# Substitutions in a minibinder against YtxJ

The target was the bacillithiol system redox-active protein YtxJ from an unclassified Paenibacillus.

Target sequence: MIHVIQTLAELDAQIIQSQSIPTFIFKHSTRCGTSRNAHARVQQFIETITQEGHSFHLVMVRVIEEREISNEISRRFSIIHQSPQILLIRNGQLVWHASHQQIDPAQMRLALLGKL

Starting binder: QITEAELRRRIRVWARTAESESSLEHELEYLEPDVAESPRLRALWERLKREARRKFRARLARERRRQ

Co-folded model of the target and the binder:
């Protein structure tokens, strides 16, 4: 199950944790069918990468329910909000992101491994 | 408070990248609380939404011609 962060303090903790473990932040909208399809692809990625034994963390923000956090992510990393959208944070910095159909398990794997 | 420049920048990106009309409308709806906090931007916002829809539909038409 993907952990939903619900506070700005939790967001800060994820960014700090990214100094040790690469961290994905998935911005998801439960009101949008394309976001639900992306959510399924993200779950597929988690299962595949976990079986391969790679170290990572992945958390979710529901863009409507946790709007303040969704907005802070866009502000902090200087990116335009989209949903669905996934960000990879490493050493406190955004190193890769994708939105909509570009949220793809193969691309996420390459990003995690530093091959993009 | 959201600025006019930010409204224009966000809408431009969304019109260019939305996967469907409903996805575009969802992104536009995302900003309604911010515009509500800045009522002086309401008329501009309504105009920008119309422009975004036009740009999205033009892009969709171009993509369909490649099929």
């Amino acid at each position: 199950m993907i952990h939903v962060i619900q506070t700005l303090a939790e967001l800060d903790a994820q960014i700090i944790q990214s100094q040790s473990i690469p961290t994905f932040i998935f911005k998801h909208s439960t009101r949008c069918g394309t976001s639900r399809n992306a959510h399924a692809r993200v779950q597929q990625f988690i299962e595949t990468i976990t079986q391969e034994g790679h170290s990572f963390h992945l958390v979710m923000v529901r863009v409507i329910e946790e709007r303040e956090i969704s907005n802070e992510i866009s502000r902090r990393f200087s990116i335009i909000h989209q949903s669905p959208q996934i960000l990879l944070i490493r050493n406190g910095q955004l190193v890769w992101h994708a939105s909509h159909q570009q949220i793809d398990p193969a691309q996420m794997r390459l990003a995690l491994l530093g091959k993009l | 408070q959201i600025t006019e420049a930010e409204l224009r920048r966000r809408i431009r990106v969304w019109a260019r990248t939305a996967e469907s009309e409903s996805s575009l409308e969802h992104e536009l709806e995302y900003l309604e609380p911010d515009v509500a906090e800045s009522p002086r931007l309401r008329a501009l916002w309504e105009r920008l939404k119309r422009e975004a829809r036009r740009k999205f539909r033009a892009r969709l038409a171009r993509e369909r011609r490649r099929q």

All structures and binding effects described here were predicted by computation, and none was measured experimentally.

## S23N and E27D

The starting binder served as the first template, the design to beat. In its second helix, S23 grazed the target's T34, S83 and H100, while E27 lay against Q82 and hydrogen-bonded to H81 and the S83 backbone. Predicted binding stayed about level, and the template was kept. N23 hydrogen-bonded to the target's H100 and S83 backbone, but the shorter D27 gave up H81 and Q82, so gains and losses may have cancelled.

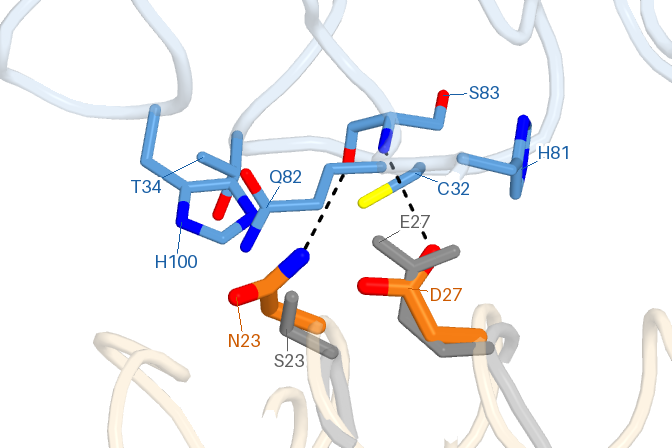
S23N and E27D near target H81, Q82, S83 and H100, with old side chains gray, new ones orange and target residues blue. Each close-up shows one of several predicted models, with close polar atoms joined by dashes; a bond that most other predictions lack is treated as absent in the text.

## T17Q and Y30D

Binder T17, in the first helix, hydrogen-bonded to target Q82. Y30, in the second, rested against the target's V63, R67 and H81, hydrogen-bonded to S70 and N71, and bonded to R67 through its backbone. The modelled interface deteriorated sharply, leaving no reliable pose. Losing so well connected a ring was a plausible cause, though T17Q may have contributed.

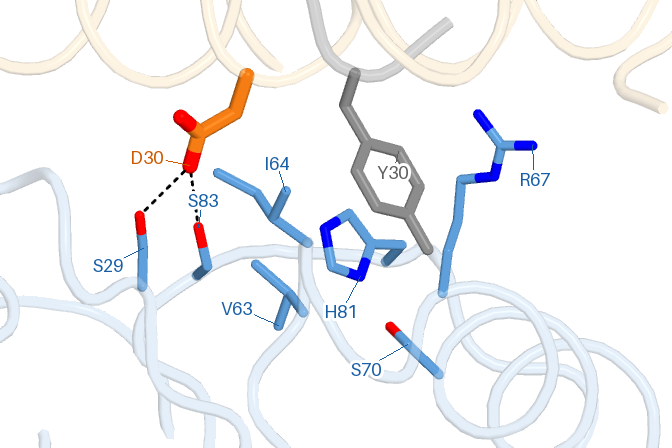
Y30D among target V63, R67, S70 and H81.

## R10Q and E27Y

R10, in the binder's first helix, only brushed target I80, whereas E27 engaged H81, Q82 and S83. This candidate came out behind in the prediction. Q10 settled against target I80, and Y27 lay along H81, Q82 and H100, hydrogen-bonding to H100 and the S83 backbone. However, binder E19 and H26 lost contacts, suggesting that local gains had disturbed the fit nearby.

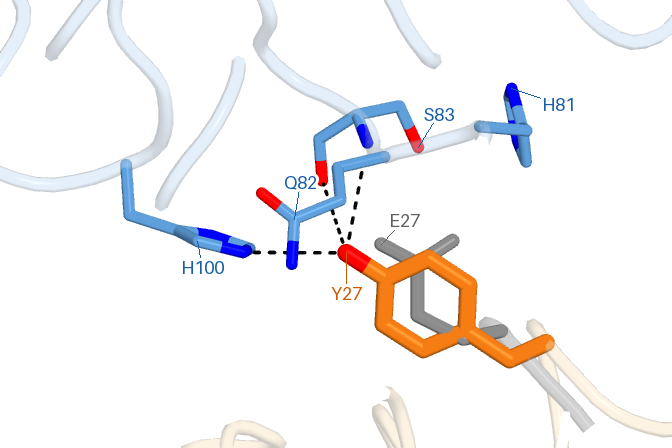
E27Y beside target H81, Q82, S83 and H100.

## Y30F and D34L

These substitutions removed the hydroxyl of binder Y30, which bonded to target S70 and N71, and the charge of D34, which formed a salt bridge with target R67. The pair was predicted to diminish binding greatly, and no dependable complex emerged. Keeping an aromatic ring was not enough here, but either polar loss could have been responsible.

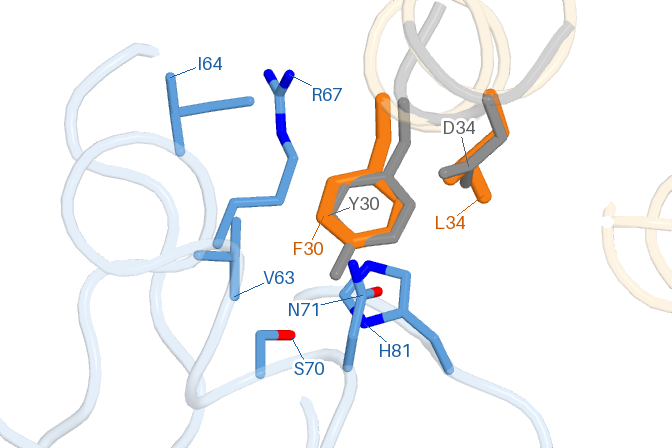
Y30F and D34L near target R67, S70 and N71.

## Y30R

Arginine alone replaced the binder tyrosine that spanned target V63, R67, S70, N71 and H81. The candidate was predicted to bind far more weakly and could not be placed with confidence. A flexible, positive side chain probably reproduced the ring's packing poorly and may have been repelled by target R67.

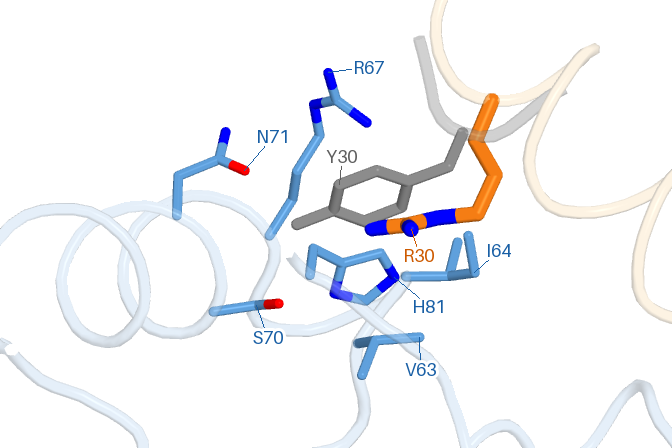
Y30R laid onto the template's pose, near target V63, R67 and H81.

## Y30E

Binder Y30, with its ring against target R67, next became glutamate. The candidate fell far behind in the prediction, with its placement uncertain. Although an acid could in principle pair with R67, both charges had now fared badly, pointing to a need for tyrosine's shape and hydrogen bonding.

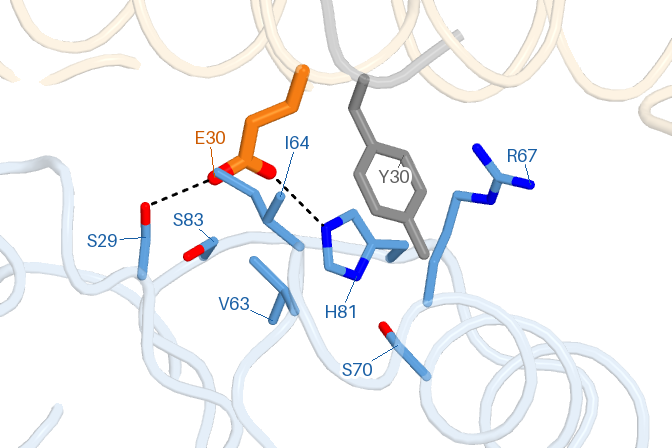
Y30E near target V63, R67, S70 and H81.

## R10W and W14T

In the binder's first helix, R10 had little contact with target I80, and W14 hydrogen-bonded to the backbone of target H81. Together the substitutions were expected to hurt badly, and no convincing pose was found. Threonine probably could not reach where the indole had, although added bulk at position 10 might also have interfered.

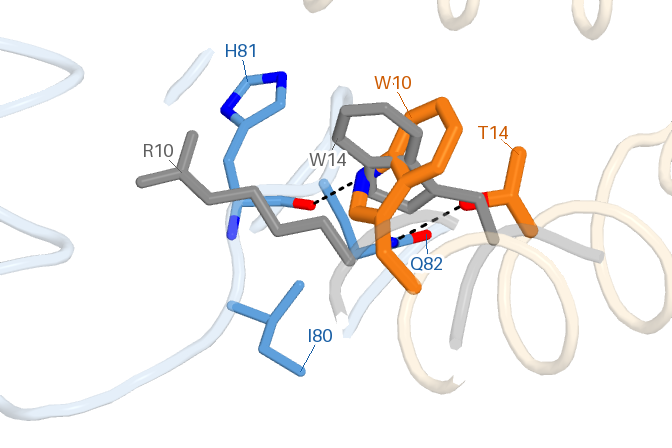
R10W and W14T beside target I80, H81 and Q82.

## E19K and E27L

From the loop between the binder's first two helices, E19 touched target T34, H100 and Q101, hydrogen-bonding to T34 and the Q101 backbone. E27 supplied hydrogen bonds to target H81 and S83. The modelled interface deteriorated. K19 retained only packing against Q101, L27 hardly met the target, and binder H26 let go of target S29. The loss of polar contacts offered a likely explanation, without singling out either substitution.

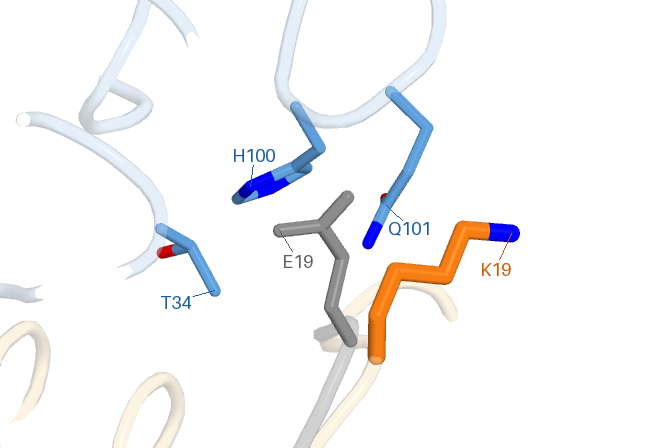
E19K near target T34, H100 and Q101.

## S23N

Binder S23, loosely adjacent to target T34, S83 and H100, was now changed alone. The substitution was predicted to boost binding, and this candidate became the template. N23 hydrogen-bonded to H100 and the S83 backbone, and the backbone of binder T17 gained a bond to H100. The longer amide apparently reached partners that serine could not. In hindsight, E27D had probably masked this benefit in the first candidate.

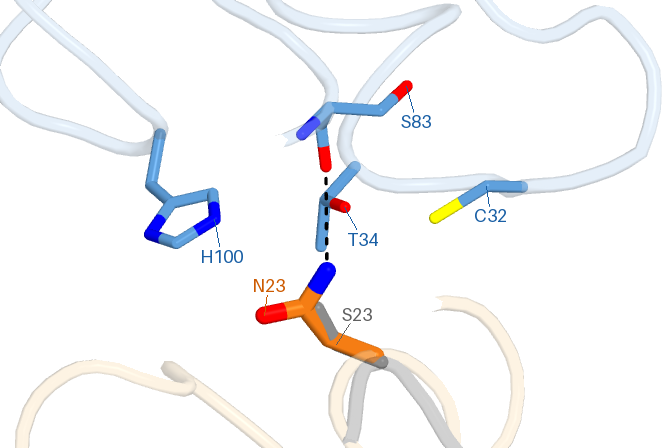
S23N among target C32, T34, S83 and H100.

## Y30S

Serine replaced binder Y30, keeping a hydroxyl but removing the ring that lay against target V63, R67 and H81. Much weaker binding was predicted. S30 made no lasting contact with the target, suggesting that the hydroxyl was useful only when held far enough out to meet S70 and N71.

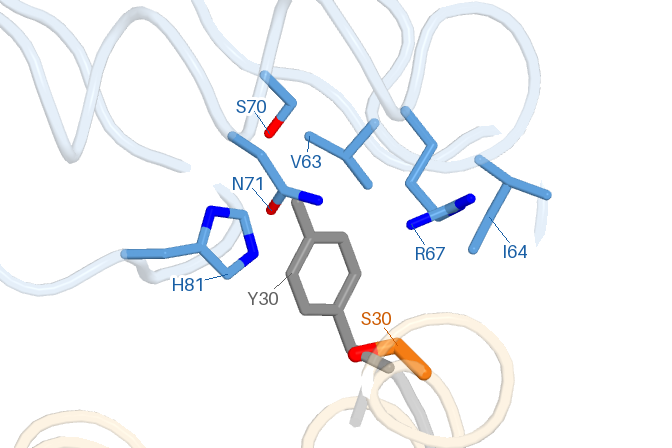
Y30S facing target V63, R67, S70, N71 and H81.

## E19N

The binder's loop glutamate, in contact with target T34, H100 and Q101, became a shorter, neutral asparagine. This candidate came out behind the template in the prediction. N19 still touched H100 and hydrogen-bonded to Q101, but lost T34 and the bond to the Q101 backbone. Glutamate's reach, its charge or both seemed to matter.

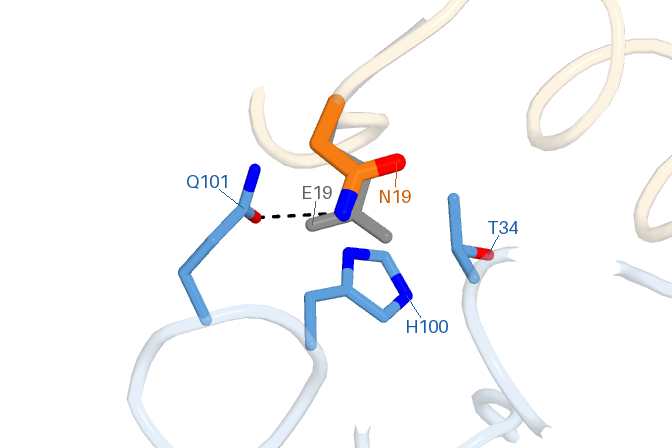
E19N beside target T34, H100 and Q101.

## V13Y and E27K

V13, in the binder's first helix, sat against target I80, while E27 contacted H81, Q82 and S83. The modelled interface improved, and both substitutions entered the template. Y13 covered target Q82 as well as I80, and K27 hydrogen-bonded to Q82 and H100. Binder W14 also gained packing against target H81, though E19 lost its packing on T34. Broader aromatic coverage and new polar partners were both plausible reasons, and their contributions could not be separated.

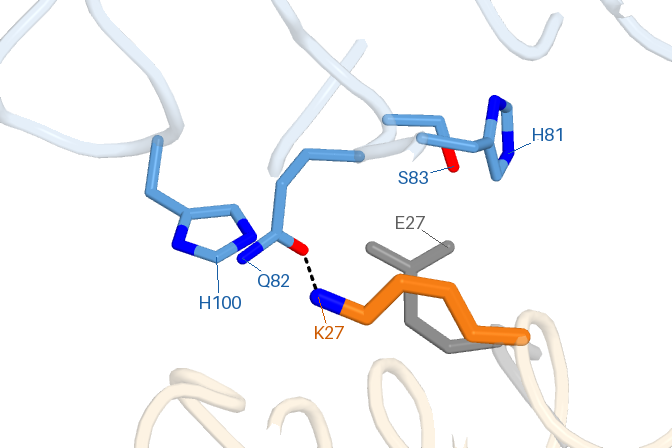
E27K near target H81, Q82, S83 and H100.

## E19L and K27R

In the new template, binder E19 touched target H100 and hydrogen-bonded to Q101, while K27 bonded to Q82 and H100. The candidate was predicted to bind much more weakly and had no trustworthy pose. Leucine's side chain could not hydrogen-bond, and arginine's broader tip might have fitted poorly, so either could have contributed.

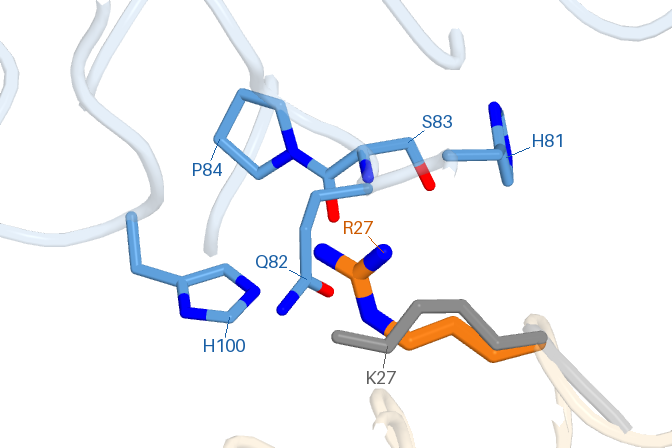
K27R laid onto the template's pose, near target Q82, S83 and H100.

## E19N and Y30S

This pair altered binder E19, beside target H100 and Q101, and Y30, whose packing now also included target I64. The modelled interface deteriorated severely, with no well-defined placement. Each substitution had already been unfavorable alone, and the newer template evidently could not absorb them together.

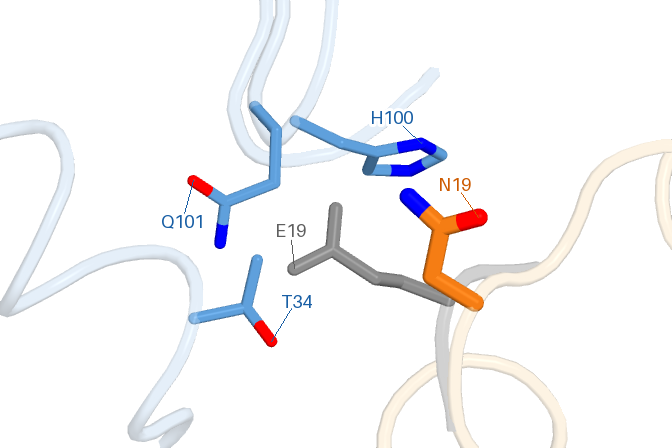
E19N laid onto the template's pose, near target T34, H100 and Q101.

## Y30T

Threonine took the place of binder Y30, which packed against target V63, I64, R67 and H81. It was expected to hurt greatly, and the binding geometry became uncertain. Like serine, it was probably too short to cover that surface or reach S70 and N71.

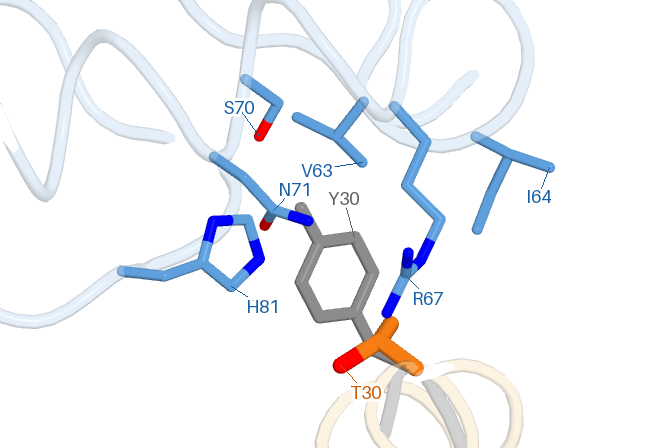
Y30T laid onto the template's pose, near target V63, R67, S70 and N71.

## K27S and W45L

Binder K27 hydrogen-bonded to target Q82 and H100, while W45, in the third helix, had no persistent target contact. The prediction was essentially unchanged, so the template stood. Neither S27 nor L45 engaged the target steadily. The lysine's bonds therefore appeared dispensable, unless W45L compensated in some way the contacts did not reveal.

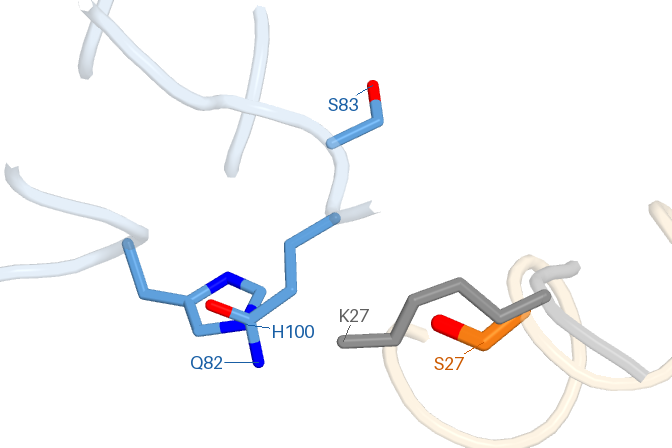
K27S near target Q82, S83 and H100.

## S22E and H26D

In the binder's second helix, S22 had no stable partner, and H26 leaned against and hydrogen-bonded to target S29. The candidate was predicted to bind more tightly and became the template. Both new residues packed against target C32. E22 hydrogen-bonded to the G33 backbone, and D26 to S29 and S83. Carboxylates readily accept hydrogen bonds from backbone amides and serine hydroxyls, which may explain the gain, though neither substitution was tested alone.

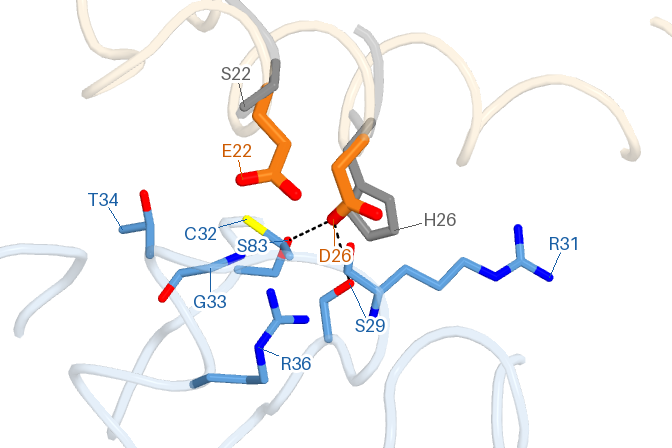
S22E and H26D near target S29, C32, G33 and S83.

## S20T and K27D

S20, in the binder's loop, skimmed target T34, and K27 bonded to Q82 and H100. Binding was expected to remain about the same, and neither substitution was adopted. T20 stayed marginal, while D27 touched target Q82 and hydrogen-bonded to the S83 backbone. Binder E19 traded packing on target T34 and H100 for bonds to the Q101 backbone and Q102. This exchange of partners may have offset the reversal of charge.

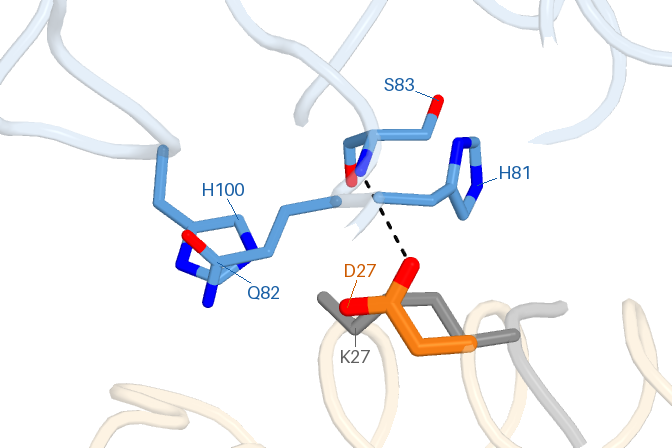
K27D beside target H81, Q82, S83 and H100.

## The resulting design

The best design carried V13Y, S22E, S23N, H26D and E27K. It came out far ahead of the starting binder in the prediction, with a confidently modelled interface.

Final binder: QITEAELRRRIRYWARTAESEENLEDKLEYLEPDVAESPRLRALWERLKREARRKFRARLARERRRQ

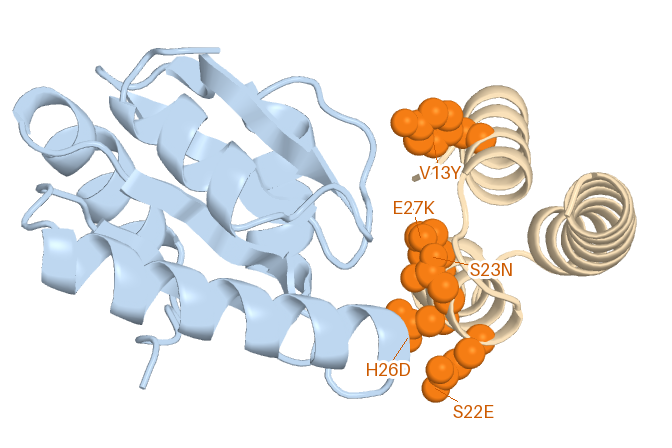
The final complex, with the target pale blue, the binder pale orange and the side chains changed from the start as orange spheres.

## What the target wants

The predictions most clearly favored tyrosine at binder position 30, with its ring against target V63, R67 and H81 and its hydroxyl toward S70 and N71. Charged and small polar replacements were strongly disfavored. Neighboring P33 and D34 also engaged target R67, and removing the tyrosine hydroxyl together with that salt bridge was costly.

Earlier in the second helix, the predictions favored polar side chains able to reach the target's loops. Asparagine at 23, bonding to target S83 and H100, was the only gain shown by a substitution made alone. Acids at 22 and 26 were favored as a pair, facing target S29, C32, G33 and S83. Glutamate was preferred over asparagine at loop position 19, near target T34, H100 and Q101.

In the first helix, the favored arrangement placed R9, Y13, W14 and T17 along target I80, H81 and Q82, although their individual importance was not established. Position 27 seemed more permissive, with lysine, serine and aspartate all appearing in comparable late designs. Tyrosine, leucine and arginine there, like lysine and leucine at 19, appeared only in unfavorable pairs, making them choices to treat cautiously. Above all, the predictions favored leaving Y30 and E19 intact while extending contacts from nearby positions.